# Side-chain substitutions in a minibinder against an Hda lid domain-containing protein

The target was an Hda lid domain-containing protein from Neisseriaceae, possibly a single domain of it, with the sequence: MIKHAKTTYNKPVYHPSECRTVNQLIFDFAAHDYPSFDKFLGTENAELVYVLRHKHGQFIYVWGEEGAGKSHLLQAWVAQALEAGKNAAYIDAASMPLTDAAFEAEYLAVDQVEKLGNEEQALLFSIFNRFRNSGKGFLLLGSEYTPQQLVIREDLRTRMAYCLVYEVKPLTDQEKIDALASMAAARQVTVDSEIFEYLLKHWRRDMDSLMMMLDTLDNYAVTMGKRITLPLLRQLLKQQETQ

The starting design was a 75-residue minibinder of three helices: NAHLIVNFYPTLQKLYKETQDEKEKVPEGSDDWKTYSYFQERILEYPAIMFKNSRIPQELIDEIKKFILEAQNYL

In silico complex, binder last:
Amino acid sequence: MIKHAKTTYNKPVYHPSECRTVNQLIFDFAAHDYPSFDKFLGTENAELVYVLRHKHGQFIYVWGEEGAGKSHLLQAWVAQALEAGKNAAYIDAASMPLTDAAFEAEYLAVDQVEKLGNEEQALLFSIFNRFRNSGKGFLLLGSEYTPQQLVIREDLRTRMAYCLVYEVKPLTDQEKIDALASMAAARQVTVDSEIFEYLLKHWRRDMDSLMMMLDTLDNYAVTMGKRITLPLLRQLLKQQETQ
Amino acid sequence: NAHLIVNFYPTLQKLYKETQDEKEKVPEGSDDWKTYSYFQERILEYPAIMFKNSRIPQELIDEIKKFILEAQNYL
């Protein structure tokens, strides 16, 4: 009989509540939009998008302010590789450790590189070397900071010189509005563009927050069968402010 | 398919971080601490599988979903 070494830590404390919990998990998976190069990047990022779409350059480093679309770019690049049948992975260093499993990826995106610990930086250095020496594998790095601004190991810093370096330019307000309107239309949600203009002026300007608000408005429109109006939006934002 | 793989990454990374946040609230070596550590070890194994395959077998997809559900319910 095979040993059950893990039974001490596996406590099925919860009764199977099959409908509600399983439906929530399925909803979470189905609610994610797939990343796309076409919707968020604007004309100022056209060279970067071209380079990423056509896989020009083995080592690419993108930097820019929070909310400029770096994570979307990295995820779209990985999704493109996965759809082409390649081994690919996206790792957010702020959320999960970089591990030796990263060597198995042909296309590796590492977001928030400034959050890598010392051992993770040594691992990334080794990945650079393996990919460079084999001529195989592609590395896309993302950070709020330029390579020169990073506080990192000296050996890893010498490998940053392999990278083509691009700034991710933030979308203009109009480009953000156009992207959100396109996403709302794709979901068949009727939201006037003035709603998005109001959100940008009076609430948040980063695409992550705006996309989360689109999900909120989508759920409201479906559940209530109502059109989002500016007075109602003001009430909703006022409630979030007091909480 | 690729769509499922992309969706699993954000969920697993979020779960790892949420588990870490809860783990920091309990005594090291406690039953909860050990359970959180086990969840984190399991989460780190899935990227190796996903990195190697652009198409994940349905049985593994079902196991990952079941694991995510069980870990979320424990938290």
């Amino acid at each position: 009989m095979i040993k059950h070494a893990k039974t001490t830590y596996n406590k099925p404390v919860y009764h199977p509540s099959e409908c509600r919990t399983v439906n929530q998990l399925i909803f979470d998976f189905a609610a994610h939009d797939y990343p796309s190069f076409d919707k968020f990047l604007g004309t100022e990022n056209a060279e970067l998008v071209y380079v990423l779409r056509h896989k020009h350059g083995q080592f690419i480093y993108v930097w820019g302010e929070e909310g400029a679309g770096k994570s979307h770019l990295l995820q779209a690049w990985v999704a493109q590789a996965l759809e082409a049948g390649k081994n690919a992975a996206y790792i957010d260093a702020a959320s999960m450790p970089l591990t030796d499993a990263a060597f198995e990826a042909e296309y590796l995106a590492v977001d928030q590189v400034e959050k890598l610990g010392n051992e993770e930086q040594a691992l990334l250095f080794s990945i650079f070397n393996r990919f460079r020496n084999s001529g195989k594998g592609f590395l896309l790095l993302g950070s709020e900071y330029t390579p020169q601004q990073l506080v990192i190991r000296e050996d890893l810093r010498t490998r940053m010189a392999y990278c083509l370096v691009y700034e991710v330019k933030p979308l203009t307000d109009q480009e953000k509005i156009d992207a959100l309107a396109s996403m709302a239309a794709a979901r068949q949600v009727t939201v006037d563009s003035e709603i998005f203009e109001y959100l940008l002026k009076h609430w948040r300007r980063d695409m992550d927050s705006l996309m989360m608000m689109l999900d909120t408005l989508d759920n409201y429109a479906v559940t209530m069968g109502k059109r989002i109006t500016l007075p109602l939006l003001r009430q909703l934002l006022k409630q979030q402010e007091t909480q | 398919n690729a769509h499922l793989i992309v969706n699993f990454y954000p969920t697993l990374q979020k779960l790892y971080k949420e588990t870490q946040d809860e783990k920091e609230k309990v005594p090291e070596g406690s039953d909860d601490w050990k359970t959180y550590s086990y969840f984190q070890e399991r989460i780190l194994e899935y990227p190796a599988i996903m990195f190697k395959n652009s198409r994940i077998p349905q049985e593994l997809i079902d196991e990952i979903k079941k694991f995510i559900l069980e870990a979320q319910n424990y938290l």

The site considered here lay mainly between Gln75 and Ala105 of the target, where a strand (Ala88 to Asp92) was joined by loops to a helix on either side. Target Tyr14, Ala30 to His32 and Tyr34 completed a surface of mixed nonpolar, polar and charged residues. All structures and outcomes below were computational predictions of the interface, not laboratory measurements. Each variant was made from the running best and compared with it, beginning with the starting design, which could not be placed reliably on the target.

## 1. Serine 54 to isoleucine

Binder Ser54, a loop residue with no assignable target partner, was replaced by the larger, nonpolar isoleucine. Against the running best, this variant lost on predicted affinity. Its placement was also uncertain, so no contact explained the loss, and serine was kept.

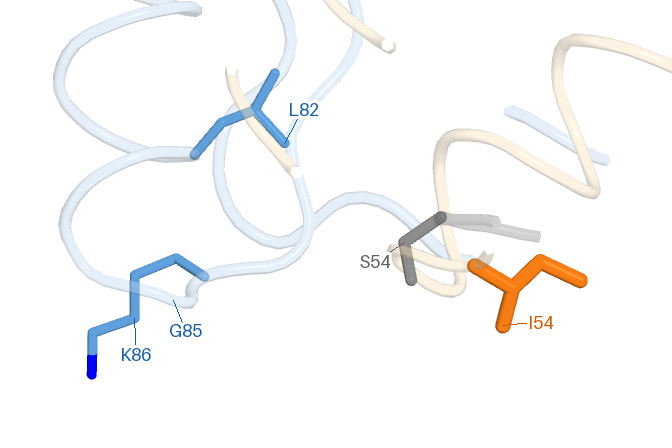
Serine 54 to isoleucine, with the old side chain in gray, the new one in orange, and target Leu82, Gly85 and Lys86 in blue. Each close-up shows one of several predicted models, with close polar atoms joined by dashes; a bond that most other predictions lack is treated as absent in the text.

## 2. Phenylalanine 51 to methionine

In the binder's second helix, Phe51, which had no defined contacts, gave way to flexible methionine. For this variant, predicted binding deteriorated. No dependable binding mode emerged to show what the aromatic ring had contributed, and the substitution was dropped.

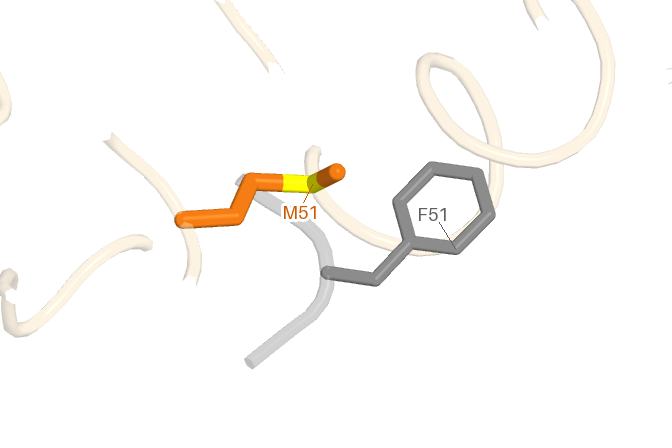
Phenylalanine 51 to methionine, with the old binder laid onto the new pose and no target residue near enough to draw.

## 3. Asparagine 7 to glutamate

Glutamate put a negative charge in the binder's first helix in place of Asn7, whose partners were likewise unknown. Edited in this way, the binder was expected to bind less strongly. The complex remained too uncertain to suggest a cause, and asparagine stayed.

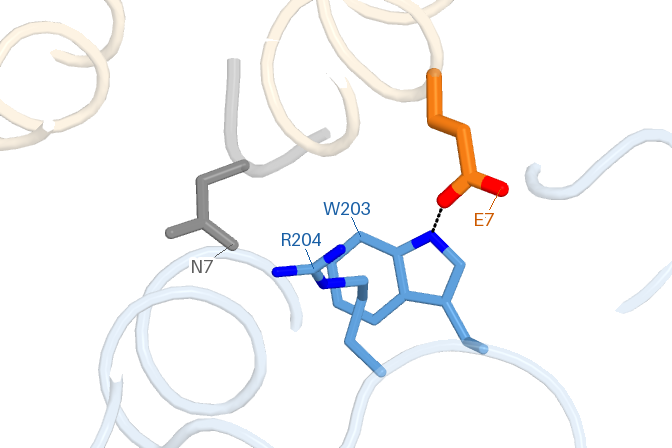
Asparagine 7 to glutamate beside target Trp203 and Arg204, with the old binder laid onto the new pose.

## 4. Lysine 34 to methionine

Binder Lys34, in the second helix and without an established partner, was exchanged for an uncharged side chain of similar reach. The methionine variant lost to the running best on predicted affinity. It too lacked a credible position on the target, leaving the result unexplained and the starting design in place.

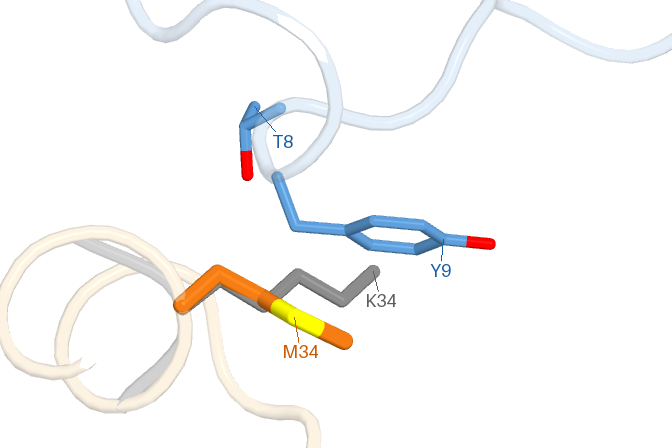
Lysine 34 to methionine near target Thr8 and Tyr9, with the old binder superimposed on the new pose.

## 5. Phenylalanine 8 to asparagine

Binder Phe8, a first-helix residue with no assigned contacts, became the small, polar asparagine. Modelled binding to the target deteriorated, and the variant was discarded. Asparagine generally suits helices poorly, but without a reliable complex the cause remained open.

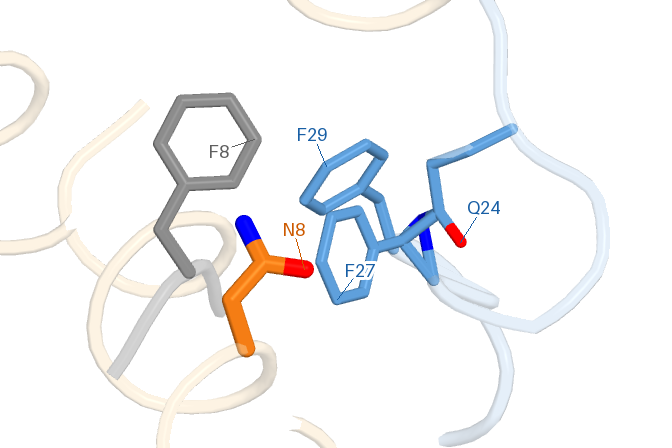
Phenylalanine 8 to asparagine, shown with target Gln24, Phe27 and Phe29.

## 6. Alanine 48 to arginine

Binder Ala48, in the second helix and also without known partners, was replaced by long, positively charged arginine. With this substitution, the binder was predicted to bind more strongly, and the variant became the running best.

The binder now took up a defined position, in which Arg48 formed a salt bridge with target Asp100 and lay against target Ala101. Arginine offers both reach and a charge complementary to aspartate, neither of which alanine has, so this pairing probably helped fix the binder's orientation.

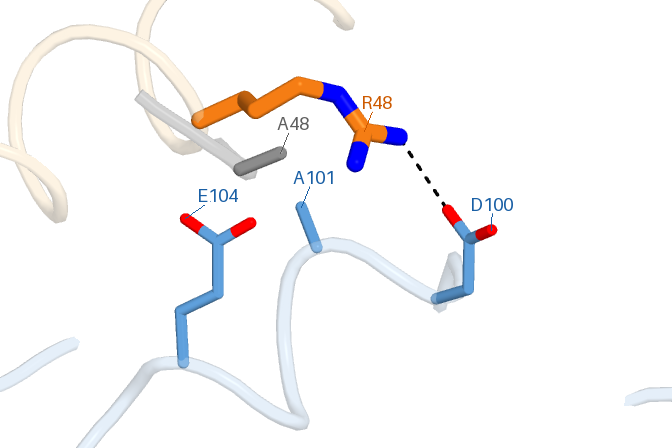
Alanine 48 to arginine, shown with target Asp100, Ala101 and Glu104.

## 7. Arginine 42 to glutamine and phenylalanine 51 to tyrosine

Two residues of the binder's second helix changed together. Arg42 had made no consistent contact, whereas Phe51 had rested on target Ala89, Ala101 and Glu104. Against the running best, the double variant won on predicted affinity, and both substitutions were carried forward.

Gln42 only grazed target Lys3. Tyr51 kept target Ala89 and Ala101 but exchanged Glu104 for Ile91 and Ala102. As the binder shifted, its Lys52 met target Glu104 and made a backbone hydrogen bond to target Asn87. Binder Val6 moved from target Leu82 to Val78, while binder Asp31 and Thr35 left target Val13 and Tyr14. The fit of the tyrosine ring among nonpolar side chains was a plausible source of the gain, although neither substitution was tested alone.

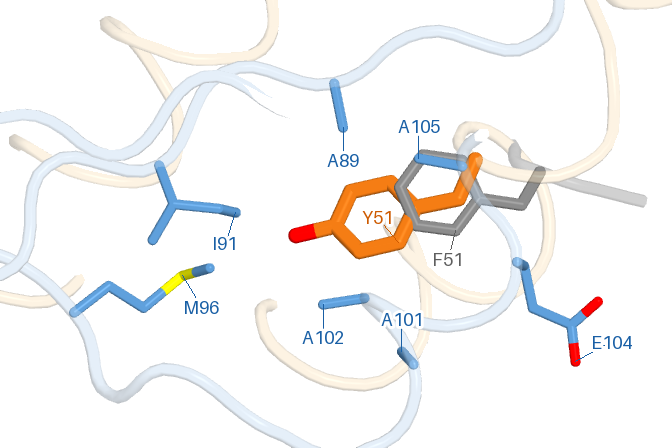
Phenylalanine 51 to tyrosine among target Ala89, Ile91, Met96, Ala101, Ala102, Glu104 and Ala105.

## 8. Phenylalanine 8 to methionine and isoleucine 64 to leucine

Both substitutions preserved nonpolar character, and neither binder Phe8, in the first helix, nor Ile64, in the third, had touched the target consistently. For this variant, predicted binding deteriorated, and the pair was dropped.

The new residues made no lasting contact either. The binder nevertheless moved, separating Tyr51 from target Ile91 and Ala102 and breaking the bond from Lys52 to target Asn87. Altered packing within the binder, from either substitution, may have been responsible.

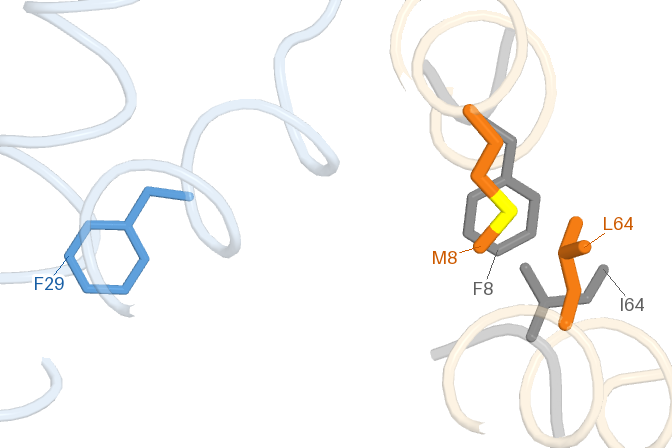
Phenylalanine 8 to methionine and isoleucine 64 to leucine, shown with target Phe29.

## 9. Lysine 52 to serine

Binder Lys52, in the second helix, had lain against target Glu104 and bonded through its backbone to target Asn87. With serine there, the binder was expected to bind less strongly, so lysine was retained.

Ser52 held neither contact. In the shifted complex, binder Tyr51 traded target Ile91 for Glu104, and binder Ser54 left target Gly85. Since serine has the same backbone groups, the lost hydrogen bond suggested that lysine's long, positive side chain had positioned this segment beside the acidic Glu104.

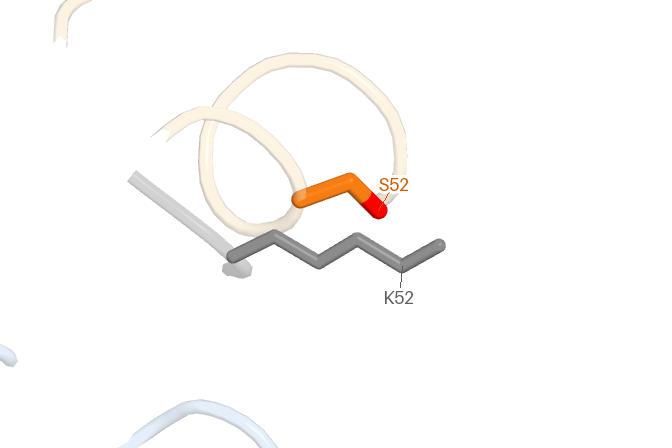
Lysine 52 to serine, with the old binder laid onto the new pose and no target residue close enough to show.

## 10. Isoleucine 5 to threonine

Binder Ile5, which touched target Leu82 from the first helix, was replaced by the smaller, more polar threonine. Against the running best, this variant lost on predicted affinity and was set aside.

Thr5 merely brushed target His32, Tyr34 and Glu83. The binder slid so that its Asn7 met target His32 and Tyr34, with a backbone-to-backbone hydrogen bond to the former. However, binder Ala2 lost target Leu82 and Glu83, and binder Val6 lost target Val78. Threonine was perhaps too short to maintain contact with this target helix.

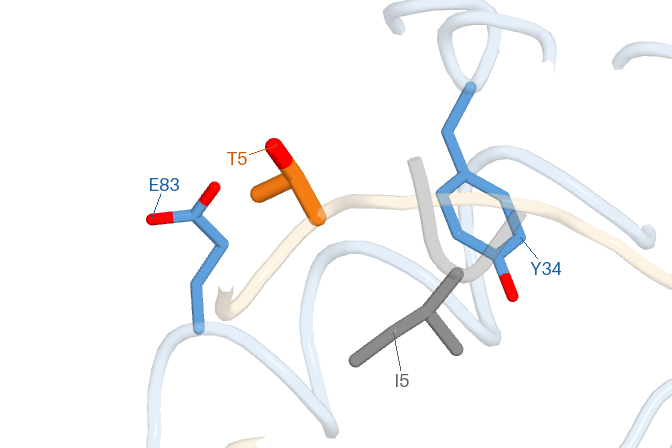
Isoleucine 5 to threonine near target Tyr34 and Glu83, with the old binder superimposed on the new pose.

## 11. Valine 6 to leucine and arginine 48 to glutamine

Binder Val6, seated against target Val78 and Ala79 from the first helix, was enlarged to leucine. Binder Arg48, which paired with target Asp100 and touched Ala101, became neutral glutamine. Predicted binding deteriorated sharply, and neither substitution was kept.

The binder could no longer be placed with confidence. Removal of the salt bridge was a likely cause, since the designs with alanine at position 48 had also lacked a defined placement. Crowding by leucine could have contributed, however, and the two effects were not separable.

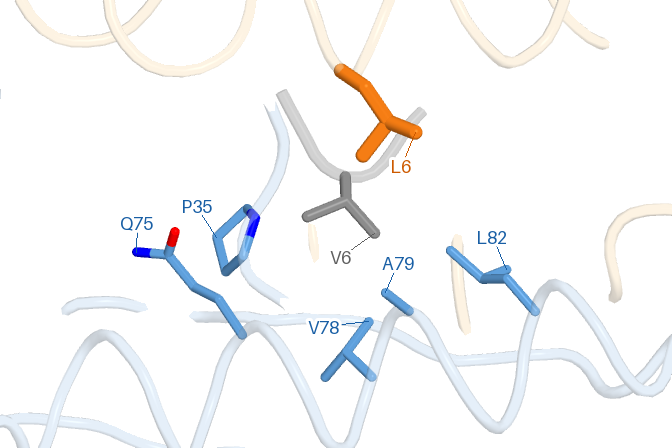
Valine 6 to leucine among target Pro35, Gln75, Val78, Ala79 and Leu82, with the variant laid onto the earlier design's pose.

## 12. Tyrosine 74 to methionine

Binder Tyr74, in the third helix, had leaned against target Tyr14. With methionine in its place, the binder was predicted to bind less strongly, and tyrosine stayed.

Met74 found no stable partner, and the binder shifted. Its Val6 left target Val78 for Tyr34 and Leu82, and its Tyr9 reached target Met96, while its Ala2 and Ile5 lost target Glu83 and Leu82, respectively. The contact between the two tyrosines may therefore have steadied the wider interface.

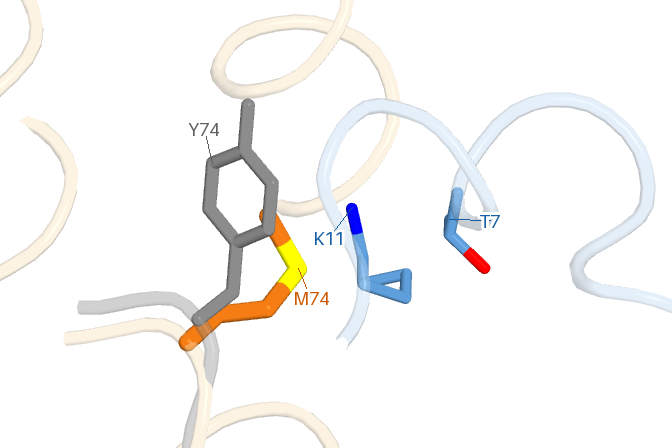
Tyrosine 74 to methionine near target Thr7 and Lys11, with the old binder laid onto the new pose.

## 13. Isoleucine 5 to glutamine

Binder Ile5, still against target Leu82, was exchanged for polar glutamine. This variant won on predicted affinity and replaced the running best.

Gln5 preserved the contact with Leu82. A shift brought binder Tyr9 onto target Val78, although binder Leu44 and Arg48 lost their contacts with target Pro97 and Ala101, respectively. Glutamine is longer than threonine, can lay its methylene groups against a leucine, and suits a helix better than β-branched residues do. Reach and shape thus seemed to matter more here than hydrophobicity alone.

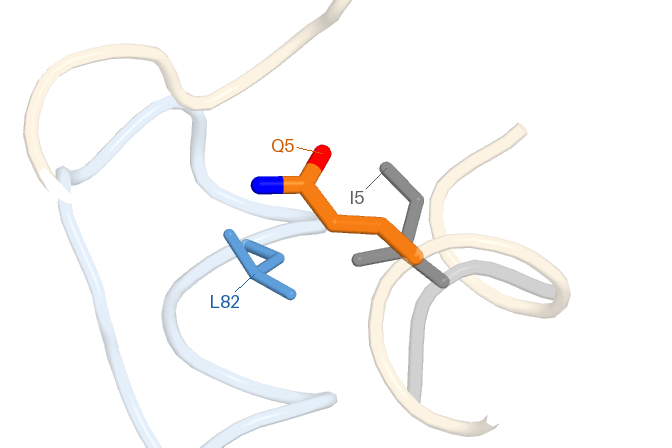
Isoleucine 5 to glutamine, shown with target Leu82.

## 14. Lysine 52 to serine alongside glutamine 5

Serine was introduced at binder position 52 in the new running best, where Lys52 still touched target Glu104 and bonded through its backbone to target Asn87. Modelled binding deteriorated greatly, and the variant was rejected.

Ser52 again had no persistent contact. The binder's His3, Gln5 and Val6 came away from target Tyr34, Leu82 and Val78, while its Tyr9, Pro10 and Leu44 met target Met96, Tyr34 and Pro97, respectively. This supported a positioning role for lysine, though the contacts did not establish why the penalty was larger this time.

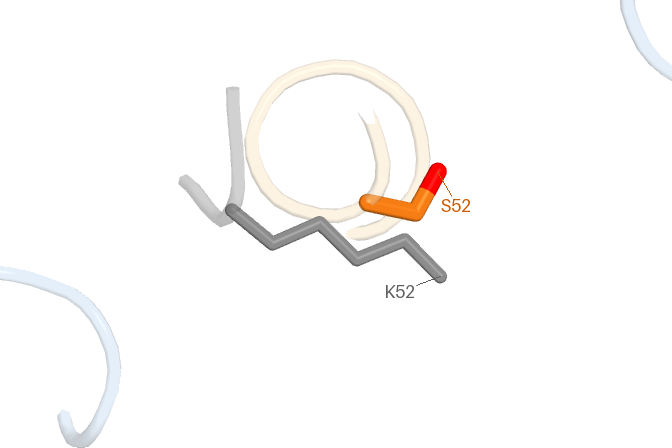
Lysine 52 to serine, with the old binder superimposed on the new pose and no target residue within drawing distance.

## 15. Proline 10 to isoleucine

Binder Pro10 sat within the first helix, touching target Tyr90. With isoleucine there, the binder was expected to bind more strongly, and the substitution was kept.

Ile10 retained Tyr90 and also reached target Gln75. The larger nonpolar side chain probably covered this surface more fully. Replacing proline also restored a backbone amide hydrogen, which may have stabilized the helix.

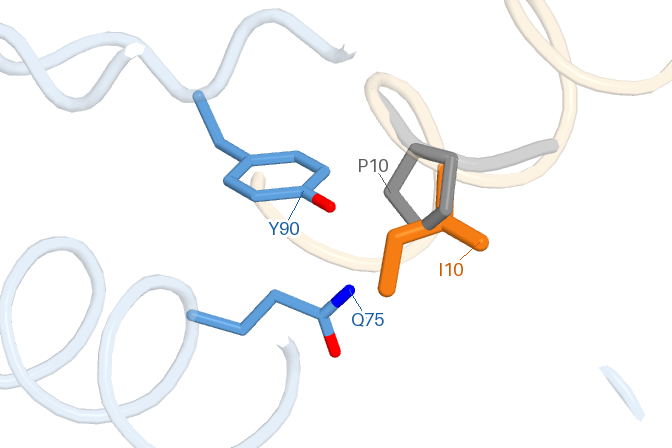
Proline 10 to isoleucine, shown with target Gln75 and Tyr90.

## The final design and the preferences of the target

The best design overall carried isoleucine 5 to glutamine, proline 10 to isoleucine, arginine 42 to glutamine, alanine 48 to arginine and phenylalanine 51 to tyrosine. It was predicted to bind far better than the starting design, through a confidently modelled interface.

Its sequence was: NAHLQVNFYITLQKLYKETQDEKEKVPEGSDDWKTYSYFQEQILEYPRIMYKNSRIPQELIDEIKKFILEAQNYL

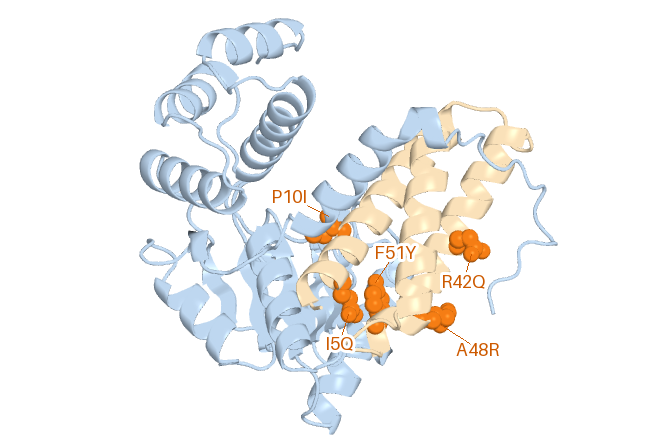
The whole final complex, with the target in pale blue, the binder in pale orange, and side chains that differ from the start as orange spheres.

On the binder's second helix, the predictions favored arginine at position 48 to pair with target Asp100, and lysine at 52 beside target Glu104. They also supported an aromatic ring at 51 against target Ala89, Ile91, Ala101 and Ala102, although tyrosine was introduced only together with Gln42.

On the first helix, they favored a side chain at position 5 long enough to reach target Leu82, glutamine being the best tried, and nonpolar isoleucine at 10 against target Gln75 and Tyr90. Binder Val6 ended against target Gln75 and Ala79. This helix also hydrogen-bonded to the target backbone, from Asn7 to Ala30, Tyr9 to Ala88, and Gln13 to Tyr90 and Asp92, though positions 9 and 13 were never varied.

The predictions disfavored short polar residues at binder positions 5 and 52, proline at 10, and loss of the aromatic residues at 8 and 74, even though neither of those two was among the final contacts. The changes most clearly to avoid were serine at 52 and the combination of a neutral glutamine at 48 with a larger leucine at 6.